Student: How can a binder cover a greasy patch of leucines and methionine while satisfying the charges and exposed backbone around it? That is the problem at this site on the ascorbate-specific PTS system EIIA component from Solobacterium.

The target is: MEELIQKKNIEVNIDVDNWEDAIKSVGNLLMNSKQIEDGYVNSMINSVKELGPYIVLSQGFALAHAAPNTETVHKPSLAIVTLKKPVKFGSPNDPVKVLMCLACMDKATHLDLLSKAAKKLMQENFVENAAKCKTVDELYHVIND

The starting 63-residue minibinder is: MSKKEKLFTLIKMVFSAVNPNLAKIGEKARETGDVDDPEIIKKFKEATKDNKDLREMYEELRK

Tutor: Every structure and binding outcome here is a computed prediction, not a measurement. Mutations are always in the binder, and each mutant is compared with the parent sequence, the best design so far.

Student: In helix 1, L10 grazes target A118 and M122, and A17 rests on target L114. How does L10F+A17D compare?

Tutor: It is predicted to bind far worse. F10 presses closer and D17 hydrogen-bonds to target H110, but binder D53 loses its salt bridge to target K119. Burying a carboxylate beside leucine may be costly, though either mutation could be responsible.

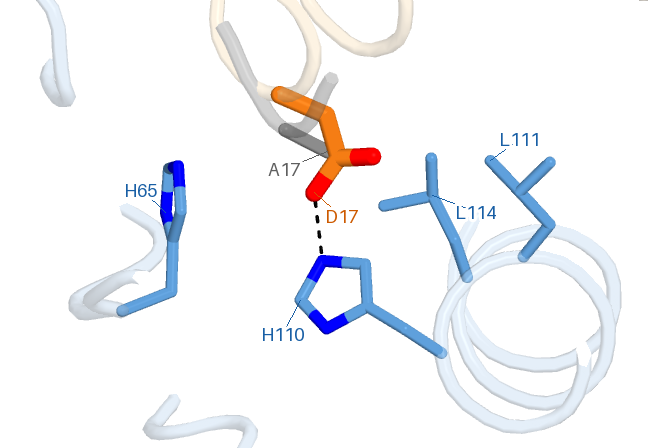
A17D beside target H110 and L114, with the old side chain gray, the new one orange and target residues blue. The close-ups each come from a single predicted structure, whose polar contacts are dashed; some don't hold up in repeat predictions, and the text doesn't count them.

Student: S16 hydrogen-bonds to the backbone of target Y54, and N21 in helix 2 brushes target L51. How does S16V+N21R alter recognition?

Tutor: Predicted recognition improves, making this the parent sequence. V16 gives up that bond but still touches Y54, and its backbone still bonds to target H65. R21 lies against L51 and forms a salt bridge with target E50, a plausible gain, although neither mutation is tested alone.

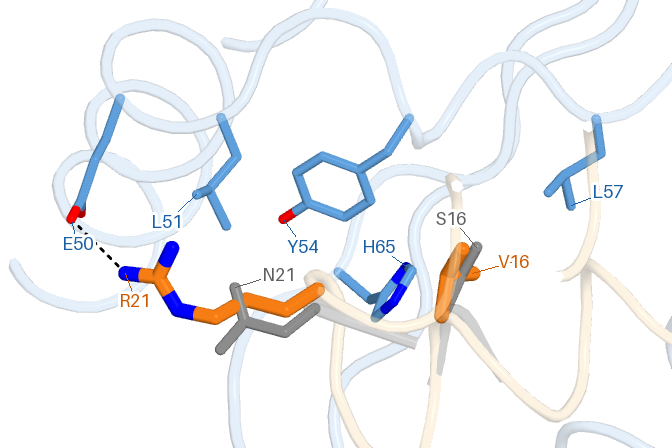
S16V+N21R near target E50, L51, Y54 and H65.

Student: P20 in helix 2 sits against target L51 and Y54. What comes of changing it and the lightly engaged L10, in L10V+P20K?

Tutor: A reduction in predicted binding. V10 touches target M122, while K20 adds a hydrogen bond to target S47 and a salt bridge to target E50. These may not repay losing proline's rigidity or leucine's bulk.

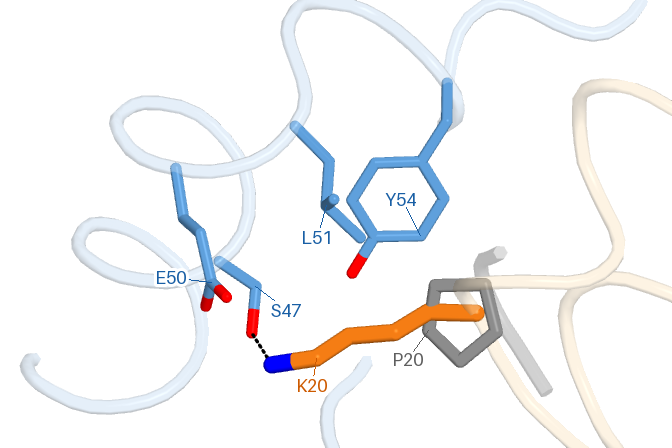
P20K with target S47, E50, L51 and Y54.

Student: K6 in helix 1 bonds to the backbone of target M122 and pairs with target E124, while V16 meets target Y54 and H65. Is K6V+V16T neutral?

Tutor: No, it is predicted to be very detrimental. V6 still touches M122 but makes neither polar link, and T16 loses the H65 bond. Those missing links probably matter.

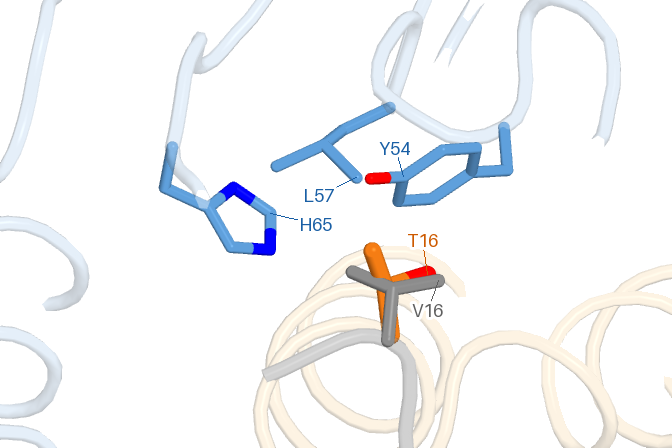
V16T near target Y54, L57 and H65.

Student: In helix 1, K12 bonds to the backbone of target V56, and M13 nestles among target L57, L114, A118 and L121. How does K12R+M13Q compare?

Tutor: Modelled binding is much weaker. R12 gains a bond to the L57 backbone as binder R30 loses its own, and Q13 no longer reaches L121. A polar amide probably suits this greasy pocket poorly.

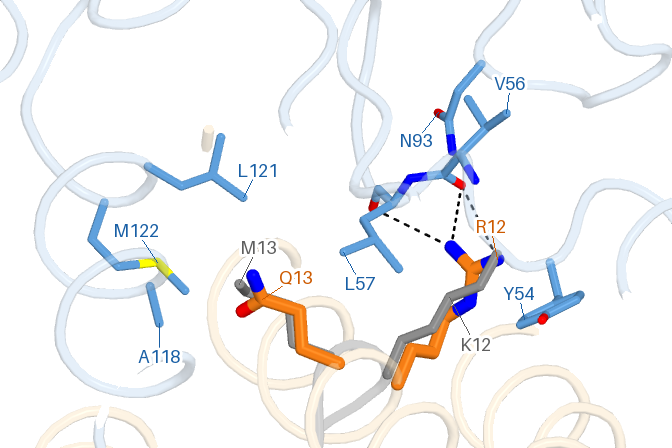
K12R+M13Q with target V56, L57, A118 and L121.

Student: M57 in helix 4 leans on target A118 and K119. How does recognition change if it and the pocket methionine are replaced, in M13F+M57L?

Tutor: It worsens sharply in the prediction. F13 reaches target L63 and A117 but loses target L121, and L57 of the binder only skims K119. Both remain hydrophobic, so methionine's flexible shape may be what counts.

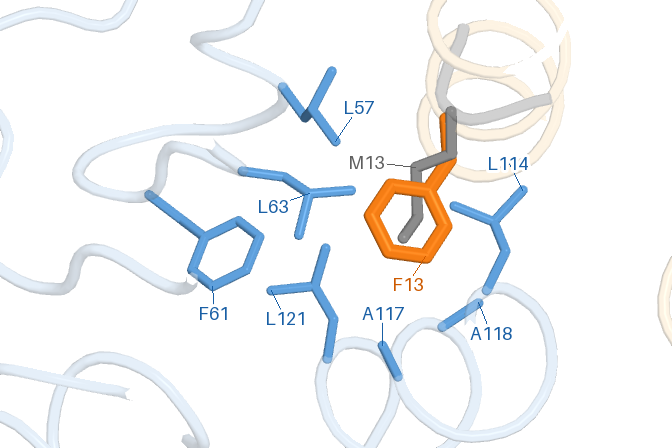
M13F among target L57, L63, L114, A117 and A118.

Student: In helix 2, R21 pairs with target E50, and R30 bonds to the backbone of target L57. What is the outcome of R21D+R30S?

Tutor: Lower predicted affinity. Neither replacement keeps a stable contact with the target. Both are probably too short, and aspartate may also repel E50.

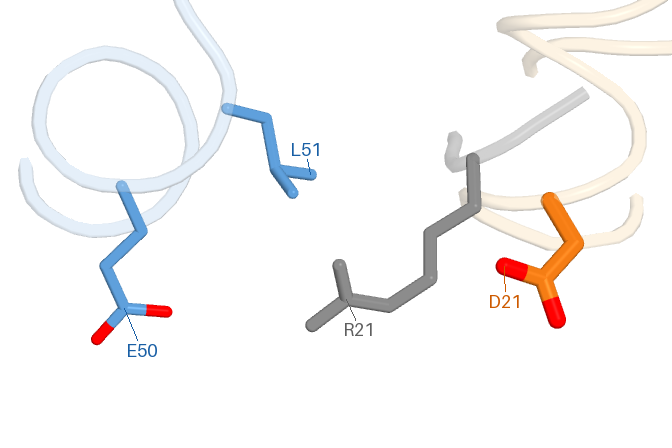
R21D near target E50 and L51.

Student: V16 and P20 both touch target Y54. Is V16A+P20E neutral?

Tutor: No, computed binding falls steeply. Both positions keep their partners, so the contacts don't explain it. A smaller nonpolar surface, lost rigidity or an acid near target E50 might contribute.

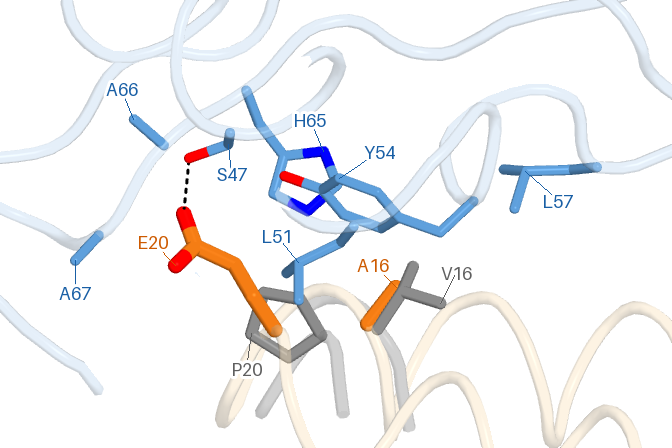
V16A+P20E around target L51, Y54 and H65.

Student: R21 engages target E50 and L51, and M57 engages target A118 and K119. How does R21I+M57V compare?

Tutor: It is expected to bind far worse. I21 has no lasting contact, and V57 retains only K119. These shorter, branched side chains seem to lack the reach.

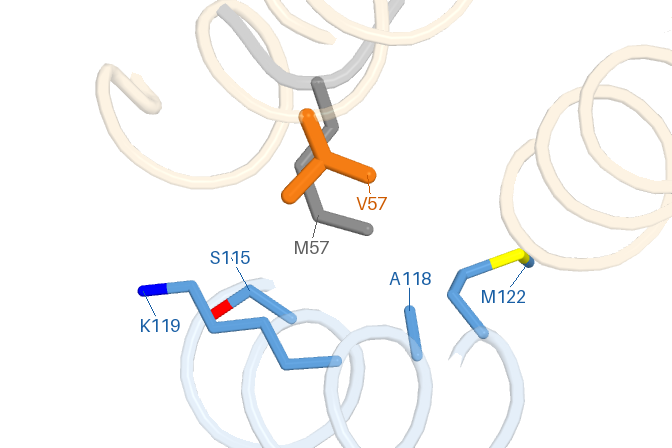
M57V beside target A118 and K119.

Student: With A17 against target L114 and R21 paired with target E50, how does A17D+R21Y affect recognition?

Tutor: Predicted recognition is much poorer. D17 bonds to target H110 but leaves L114, and Y21 finds no stable partner. Both mutants carrying D17 fare badly, suggesting that charge is unwelcome there, though each has another mutation.

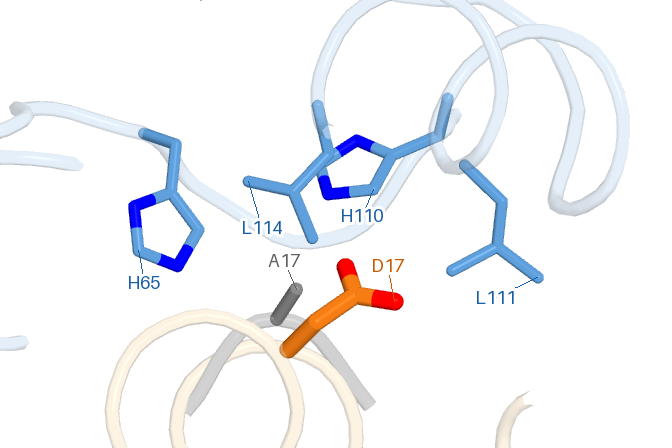
A17D with target H65, H110, L111 and L114.

Student: Neither E27 in helix 2 nor K43 in helix 3 consistently touches the target. What does E27D+K43L bring?

Tutor: An improvement in predicted binding, so this becomes the parent sequence. Neither new residue engages the target, so contacts don't explain the gain. An effect on the binder's own fold is possible.

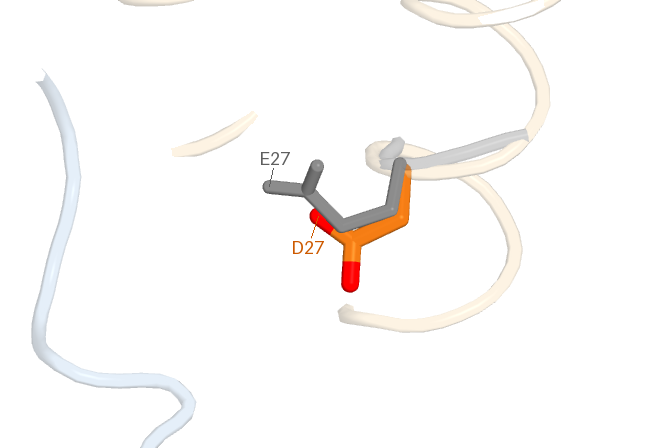
E27D, with no target residue close enough to draw.

Student: K12 lies along target Y54 and L57 and bonds to target V56, while A47 in helix 3 grazes target L111. Is K12R+A47G neutral?

Tutor: No, it is detrimental in the prediction. R12 adds a bond to the Y54 backbone and G47 still grazes L111, but binder V16 loses its bond to target H65, and binder A17 leaves target L114. Arginine may shift helix 1, or glycine may loosen helix 3.

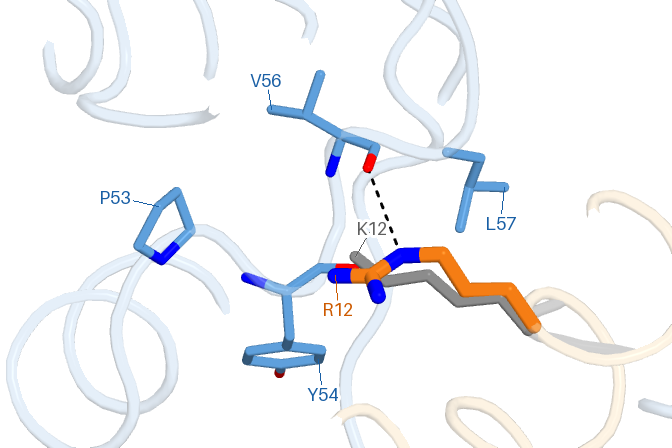
K12R beside target Y54, V56 and L57.

Student: M13 fills the hydrophobic pocket, while A29 in helix 2 has no regular target partner. How does M13V+A29R compare?

Tutor: Its computed binding is far weaker. V13 loses target A118 and L121, R29 finds no partner, and binder R21 loses its salt bridge. Valine probably underfills the pocket.

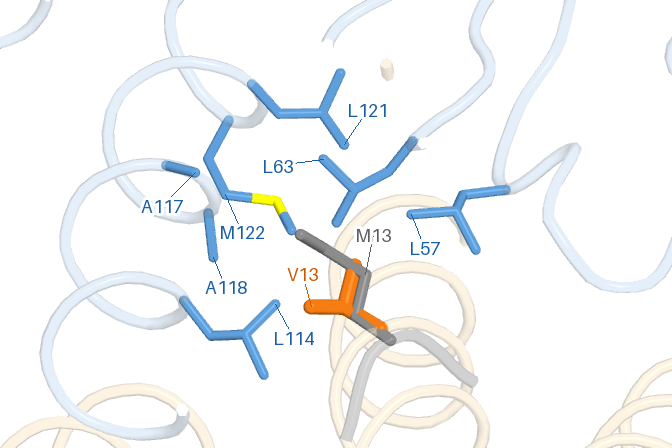
M13V among target L57, L114, A118 and L121.

Student: T9 in helix 1 touches target L57 and M122, and A47 skims target L111. What does T9R+A47L do to recognition?

Tutor: Modelled recognition deteriorates greatly. L47 still only skims, while R9 trades L57 for target S58 and bonds to the backbone of target L121. Binder M1, K12 and R21 each lose contact with a target neighbour, so arginine may crowd the interface.

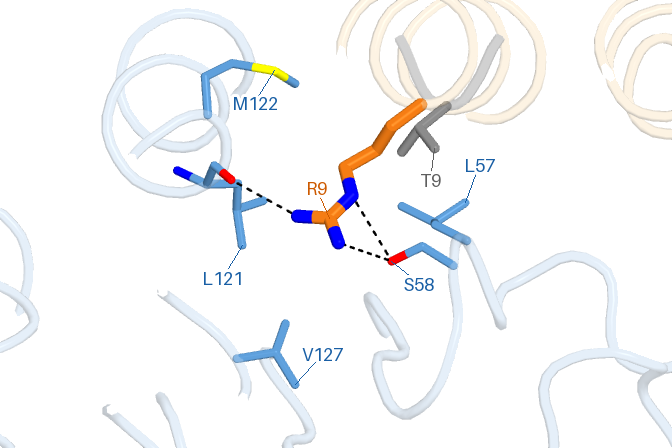
T9R near target L57, S58, L121 and M122.

Student: M1, in the terminal loop, covers target L121 and M122, and P20 covers target L51 and Y54. What results from M1L+P20A?

Tutor: A large drop in predicted binding. The mutant cannot be placed reliably on the target, so its contacts offer no explanation.

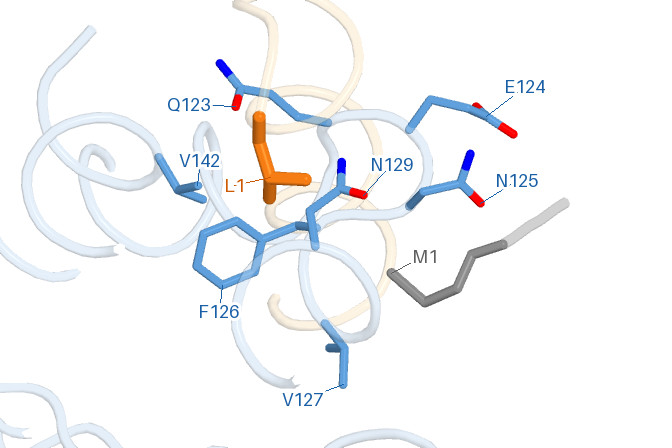
M1L, with the mutant laid onto the parent's pose, near target Q123, E124 and N125.

Student: K6 holds target M122 and E124, and V14 in helix 1 brushes target L114. Is K6G+V14L neutral?

Tutor: No, the predicted harm is large. G6 loses both polar links, and L14 makes only glancing contact with target L111 and L114. As with K6V, losing lysine's reach and charge is a likely cause.

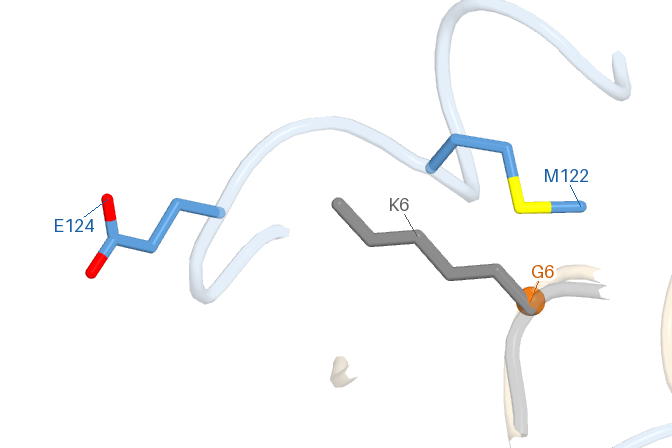
K6G beside target M122 and E124.

Student: L10 lightly touches target A118 and M122, and V18 in helix 1 just reaches target L111. How does L10Y+V18F compare?

Tutor: It is predicted to bind much worse. Y10 settles against A118, F18 has no stable target contact, and binder R21 loses target E50 and L51. The bulky rings may disturb how the helices sit.

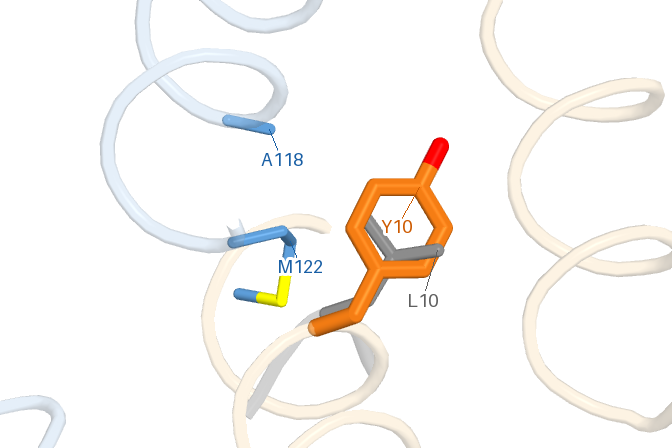
L10Y with target A118 and M122.

Student: Which design is best overall?

Tutor: The one carrying S16V+N21R+E27D+K43L, which has a confidently modelled interface and is predicted to bind better than the start.

Its sequence is: MSKKEKLFTLIKMVFVAVNPRLAKIGDKARETGDVDDPEIIKLFKEATKDNKDLREMYEELRK

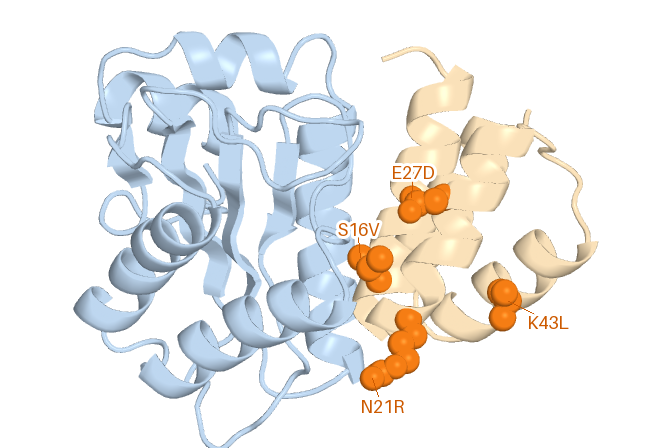
The final complex, with the target pale blue, the binder pale orange and side chains that differ from the start as orange spheres.

Student: So what does this target want from a binder?

Tutor: The predictions favor a snug hydrophobic centre: flexible methionines at binder positions 13 and 57, a small nonpolar A17 against target L114, and V16 and P20 against target Y54. Binder M1, T9 and L54 extend that cover.

Around it, they favor long, positive side chains, with K6 and R21 reaching target E124 and E50, and K12 and R30 bonding to exposed target backbone. Binder D53 pairs with target K119, and binder N51 bonds to target L111 and D112. D27 and L43 are favored together, without steady contact of their own.

Because the mutations come in pairs, lessons about single positions remain inferences. Still, the predictions argue against acids at binder positions 17, 20 and 21, bulky replacements at 9, 10 and 18, shortening the basic side chains, and replacing P20, M13 or M57. An extra hydrogen bond seems a poor trade for disturbing the existing fit.